The starting design is a 67-residue helical minibinder that lies against a mostly helical surface of the hydrogenase iron-sulfur subunit from Desulfatirhabdium butyrativorans.

Target: MHHAPPPRTVVLYCSRGGLSAVEAKAVQDNVHNGPVHLVAMPCSSKVDVSHVLNLLAGGADLVLVLACPEGACRFLVGNVRAEKRIRHIQQLLLSAGIENKRVGLVRGGHFQAQDIVDQIAVHS

Starting design: PSIEEEAKEFLEILENGSPEEIKEAFKEALKIFLKMIERKEEEEYSELEKEFREVMKNLLKIYLQNQ

Predicted starting complex, target first:
Amino acid sequence: MHHAPPPRTVVLYCSRGGLSAVEAKAVQDNVHNGPVHLVAMPCSSKVDVSHVLNLLAGGADLVLVLACPEGACRFLVGNVRAEKRIRHIQQLLLSAGIENKRVGLVRGGHFQAQDIVDQIAVHS
Amino acid sequence: PSIEEEAKEFLEILENGSPEEIKEAFKEALKIFLKMIERKEEEEYSELEKEFREVMKNLLKIYLQNQ
């Protein structure tokens, strides 16, 4: 097959200051190689395995989690646990022989739209 | 060990295990899932078994989409 359909991306981000609504819109407008859906969560660092797998099963090719800002997370160890959980999901996908589905977690605090666009490209 | 105990072990490894532990646990998880489907009815599933089923169901759906 010479051409695959464009990859679909879901970005999960923390509503408590991880990415503003204006910046979320800018990400959608500036990723041109496939659709991007951005979903605000009360705490993206609390993402669970079933939710991520459900998104992938529903058609996402990349699930990217923007962790809560470092030092601003109200759940003390949430970013460390979320990063480990995302790595474990990726390992589970690889163990099942699934290579065209990707998951990632980005730490770093207050994201600009271009930062997210760059991260989508890196994880794709 | 019971199906529930085996499912619990898998979910604990997924949360806390090393990459190598997860790889080995995945092989066993497929056997556990098949046993659960074969031997249990929907109303017999504990909440933990329902969580395990959702994980395995989604993984299989993703796997089949990739074939």

All structures and outcomes here are computed predictions, not measurements.

The binder's first helix sets Leu14 against target Val49, His88 and Leu92, while binder Glu15 forms a salt bridge with target Arg85. The second helix brings Ile22 and Phe26 onto that same target Leu92. The third runs along target Leu53 and Ala57 and reaches the loop carrying Ile98 and Asn100. Each trial is compared with the parent, the best design so far.

Trial 1, L59F, is predicted to impair binding. Binder Leu59 sits against target Leu53 and Leu92, and with phenylalanine no reliable binding pose emerges. The ring is hydrophobic too, but may be too bulky for this space.

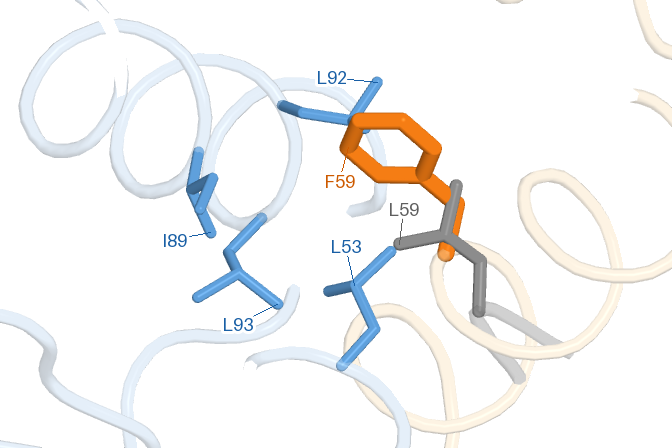
L59F overlaid on the parent's pose near target Leu53 and Leu92, with the old side chain gray, the new one orange and target residues blue. The close-ups each come from a single predicted structure, whose polar contacts are dashed; the text counts only contacts that most of the models share.

The N58I variant of trial 2 is expected to be less able to bind. Binder Asn58 touches target Leu53, Asn54 and Ala57, whereas the variant's placement is uncertain. Isoleucine branches at its beta carbon, next to the backbone, which may fit poorly in this helix.

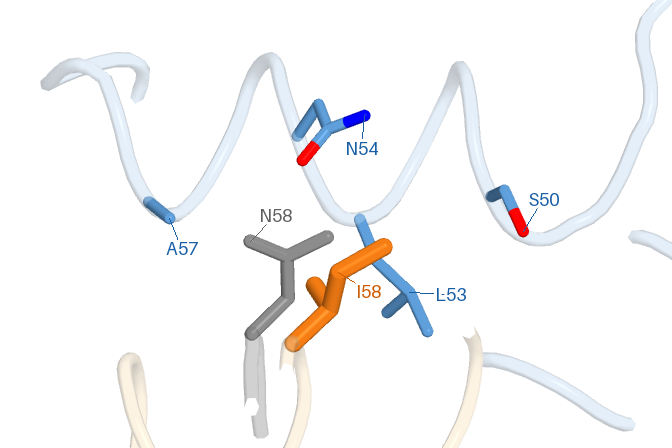
N58I beside target Leu53, Asn54 and Ala57.

Let's talk about trial 3, E15D. It hurts predicted binding. The variant has no dependable pose, and aspartate, with the same charge but one less carbon, may be too short to keep the bridge to target Arg85.

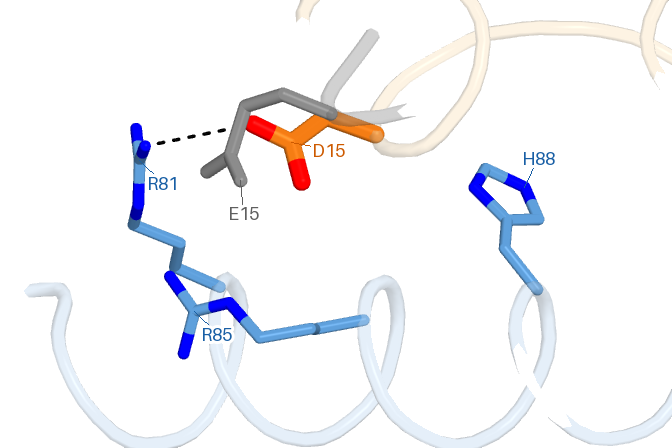
E15D with target Arg81, Arg85 and His88.

For trial 4, L14N, the predicted outcome is a loss of affinity. Binder Leu14 covers target Val49, His88 and Leu92, and the variant cannot be placed with confidence. A polar amide is probably a poor partner for this largely nonpolar patch.

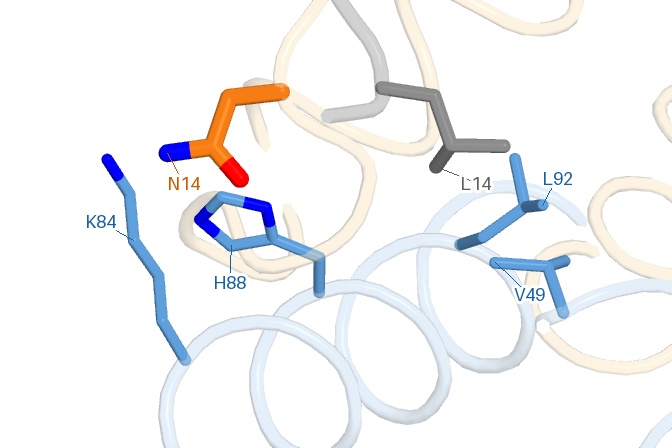
L14N laid onto the parent's pose, near target Val49, His88 and Leu92.

With L59Y, trial 5, computed binding moves downward. No clear arrangement replaces the leucine's contacts with target Leu53 and Leu92. Both aromatic replacements lose here, which suggests a limit on size or shape.

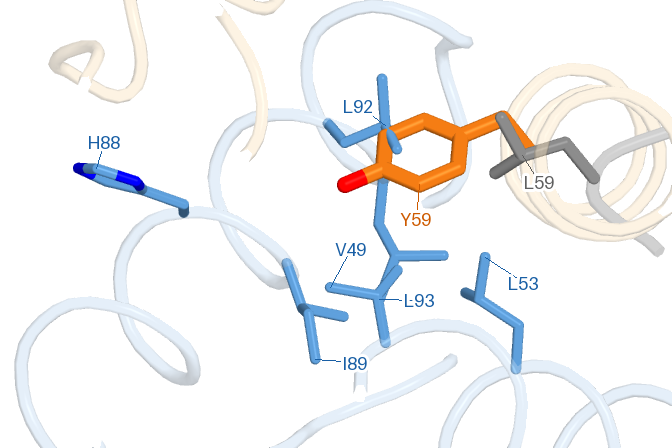
L59Y superimposed on the parent's pose, among target Leu53, Ile89 and Leu92.

Trial 6, K61P, impairs modelled binding. Binder Lys61 rests on target Ala57, and the proline variant has no settled pose. Proline lacks a backbone amide hydrogen and probably disturbs the third helix.

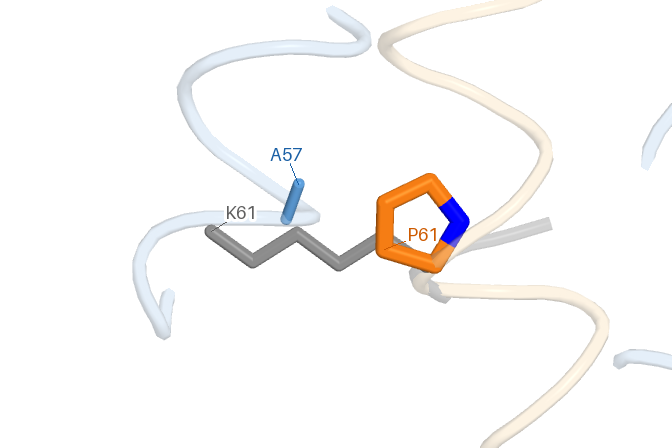
K61P next to target Ala57.

The Q65M variant, trial 7, is predicted to bind less well. Binder Gln65 hydrogen-bonds to the backbone of target Ala57. Methionine's side chain cannot donate such a bond, a plausible cause, although its own position is unresolved.

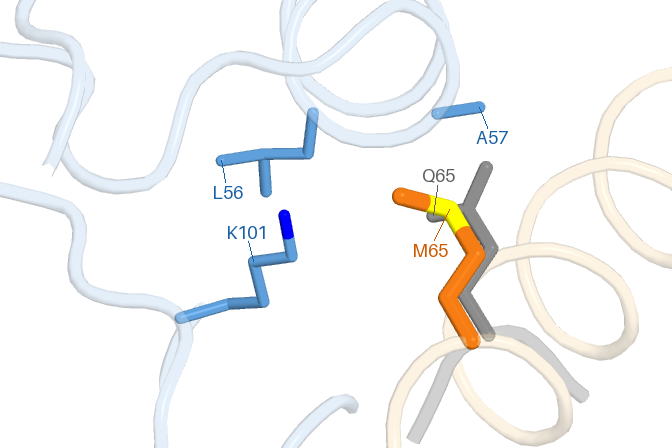
Q65M with target Leu56, Ala57 and Lys101.

Consider K23E, trial 8. It weakens predicted binding. Binder Lys23 only grazes target Ser95, and the variant gives no trustworthy pose, so the contacts do not explain the cost of this charge reversal. The starting design is still the parent.

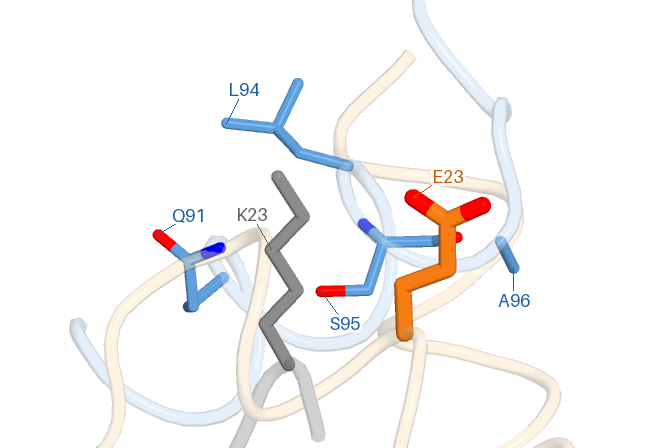
K23E overlaid on the parent's pose, near target Gln91 and Ser95.

For trial 9, F26L, the prediction is a large gain of affinity. Binder Leu26 meets target Leu92, Ser95 and Ala96 just as phenylalanine does, and binder Lys23 now settles against Ser95. The smaller side chain may let the second helix seat more snugly while still covering the patch. F26L is carried forward.

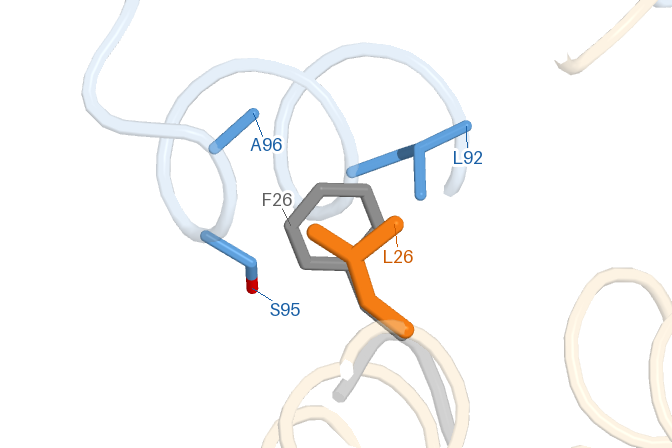
F26L against target Leu92, Ser95 and Ala96.

With Y63R, trial 10, computed binding moves upward. Like the tyrosine, binder Arg63 lies on target Ile98, and it adds a hydrogen bond to the backbone of target Ala96. A nonpolar stem with a hydrogen-donating tip seems to suit this helix end, where carbonyls are often exposed. Y63R joins the parent.

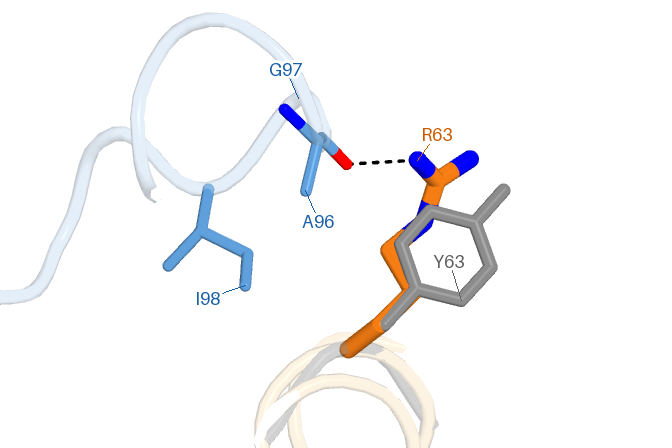
Y63R beside target Ala96, Gly97 and Ile98.

Trial 11, E12D+N58L+L64K, improves predicted binding. Binder positions 12 and 64 make no lasting contact with the target before or after. Binder Leu58 keeps target Leu53 and Asn54 as partners and trades Ala57 for Ser50. Meanwhile, binder Gln65 gains packing against target Ala57, and binder Val55 loses target Leu53. Leucine may offer better nonpolar cover, but no single replacement can be credited. All three are kept.

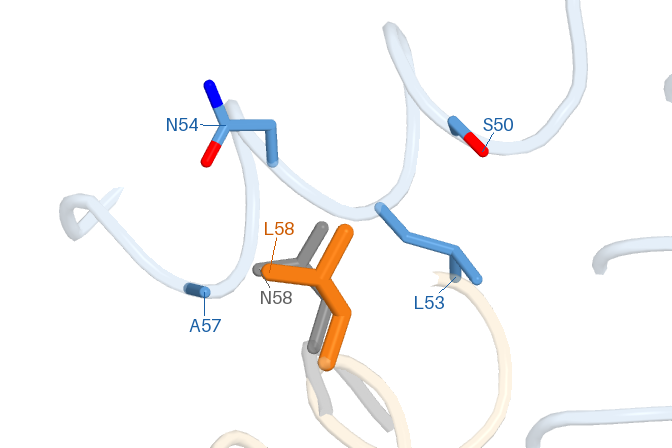
N58L with target Ser50, Leu53, Asn54 and Ala57.

The V55I variant of trial 12 is expected to bind about as well as the parent. Binder Val55 touches target Val49, and isoleucine also reaches Leu53. An added contact need not bring an advantage, and the parent keeps valine.

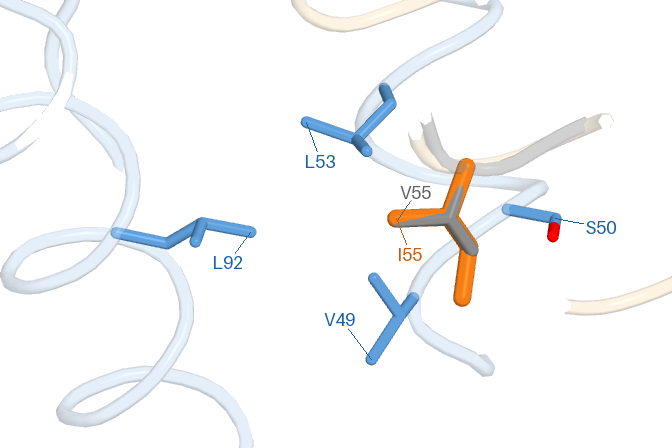
V55I near target Val49 and Leu53.

Let's turn to trial 13, L14S+E15M+N16S. It greatly hurts predicted binding. In the parent, binder Leu14 covers its nonpolar patch, Glu15 now pairs with both target Arg81 and Arg85, and binder Asn16 brushes target Lys84 and His88. The variant has no reliable pose. Removing hydrophobic bulk and negative charge together is a likely cause, though the effects cannot be separated.

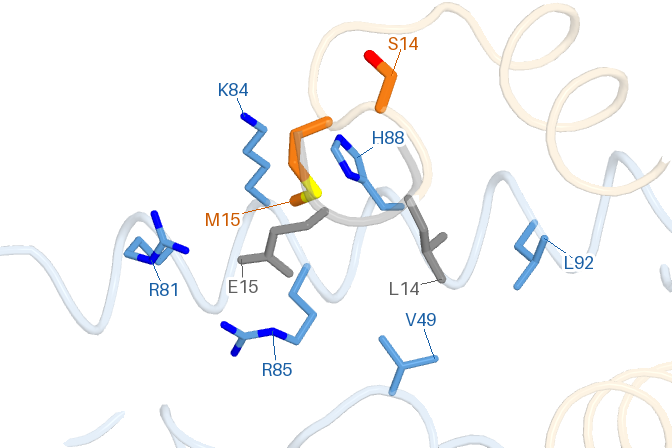
L14S and E15M laid onto the parent's pose, with target Val49, Arg81, Arg85 and His88.

For trial 14, I22Q+I62V+N66Q, the predicted outcome is a large loss of affinity. Binder Gln22 gives up isoleucine's contact with target His88 and hydrogen-bonds to Ser95 and the Leu92 backbone. Binder Val62 no longer reaches target Leu53. Binder Gln66 bonds to the backbone of target Gly97, Glu99 and Asn100, where asparagine engages only Asn100. Elsewhere, binder Gln65 gains a bond to target Lys101, and binder Glu15 loses target Arg81. The new hydrogen bonds, which must compete with water, apparently fail to repay what is lost.

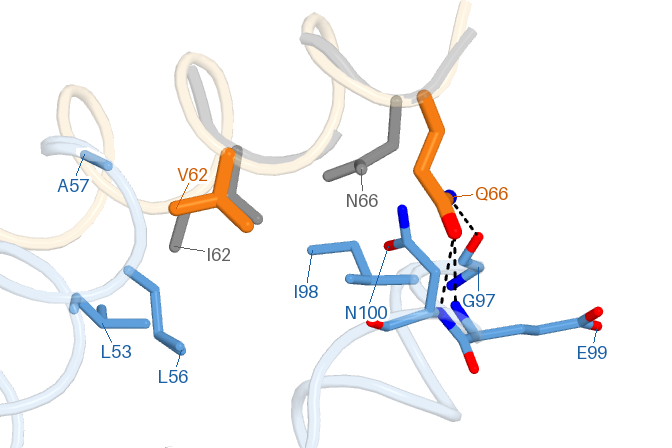
I62V and N66Q with target Leu53, Ala57, Ile98 and Asn100.

With E15R+G17A+L58V, trial 15, computed binding falls sharply. In the parent, Glu15 bridges two target arginines, binder Gly17 makes a backbone hydrogen bond to target His88, and binder Leu58 lies over target Ser50, Leu53 and Asn54. The variant's placement is uncertain. Charge repulsion, a less flexible loop and beta branching could each contribute.

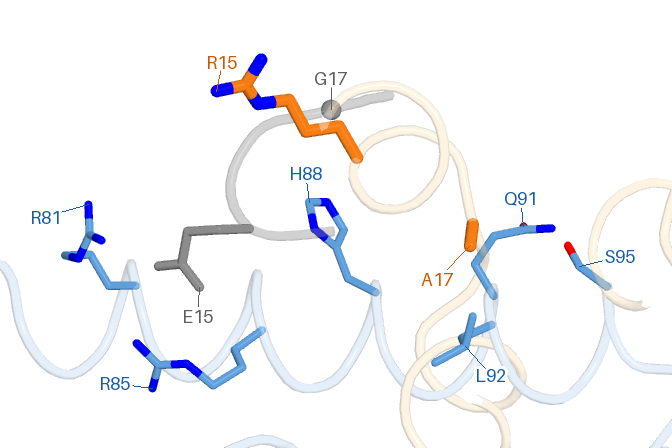
E15R and G17A overlaid on the parent's pose, near target Arg81, Arg85 and His88.

Trial 16, L58I, is predicted to impair binding. Both isomers touch target Ser50, Leu53 and Asn54, so the contacts alone do not explain it. Together with N58I, the result suggests that beta branching is unwelcome here.

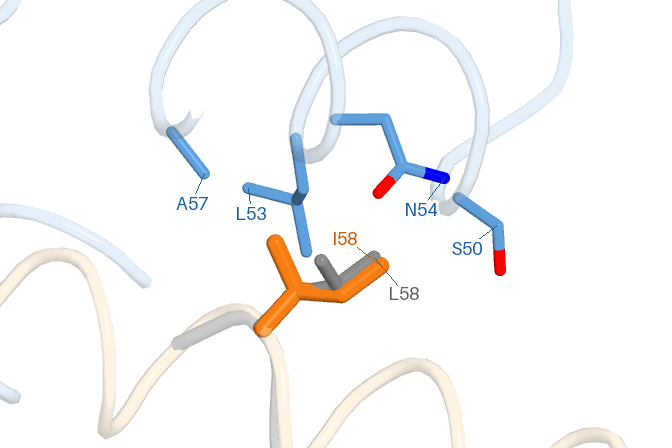
L58I against target Ser50, Leu53 and Asn54.

The I22M variant, trial 17, is expected to be far less able to bind. Methionine retains isoleucine's contacts with target His88, Gln91 and Leu92, and binder Asn16 gains a hydrogen bond to target Lys84. However, binder Glu15 loses target Arg81, and binder Leu26 loses target Leu92. The longer side chain may shift its neighbours out of place.

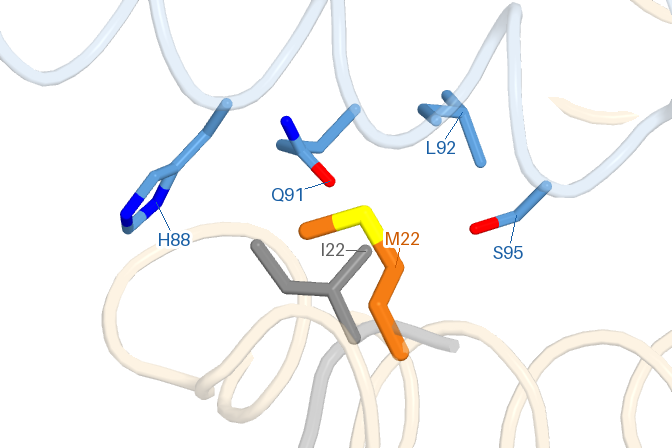
I22M among target His88, Gln91, Leu92 and Ser95.

The best design overall comes from trial 11. It carries E12D+F26L+N58L+Y63R+L64K, has a confidently modelled interface and is predicted to bind far better than the start.

Final design: PSIEEEAKEFLDILENGSPEEIKEALKEALKIFLKMIERKEEEEYSELEKEFREVMKLLLKIRKQNQ

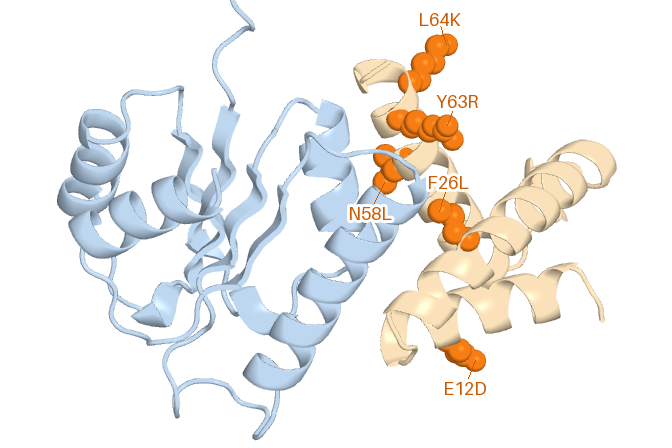
The whole final complex, with the target pale blue, the binder pale orange and the side chains that differ from the start as orange spheres.

Against this target, the predictions favor closely fitted aliphatic side chains around target Leu92: leucine at binder positions 14, 26 and 59 and isoleucine at 22, with binder Phe10 alongside. Near target Leu53, the favored design has leucine at binder position 58 and isoleucine at 62, while 55 accepts valine or isoleucine. Around this core, the predictions favor binder Glu15 facing target Arg81 and Arg85, binder Gln65 bonding to the target Ala57 backbone, and binder Arg63 on target Ile98, although its bond to target Ala96 does not persist in the final model.

The predictions argue against aromatic rings at binder positions 26 and 59, small polar residues at 14, methionine at 22, glutamate at 23, beta branching at 58 and proline at 61. They also disfavor shortening the acid at 15, removing the amide at 65, and trading hydrophobic fit for extra hydrogen bonds.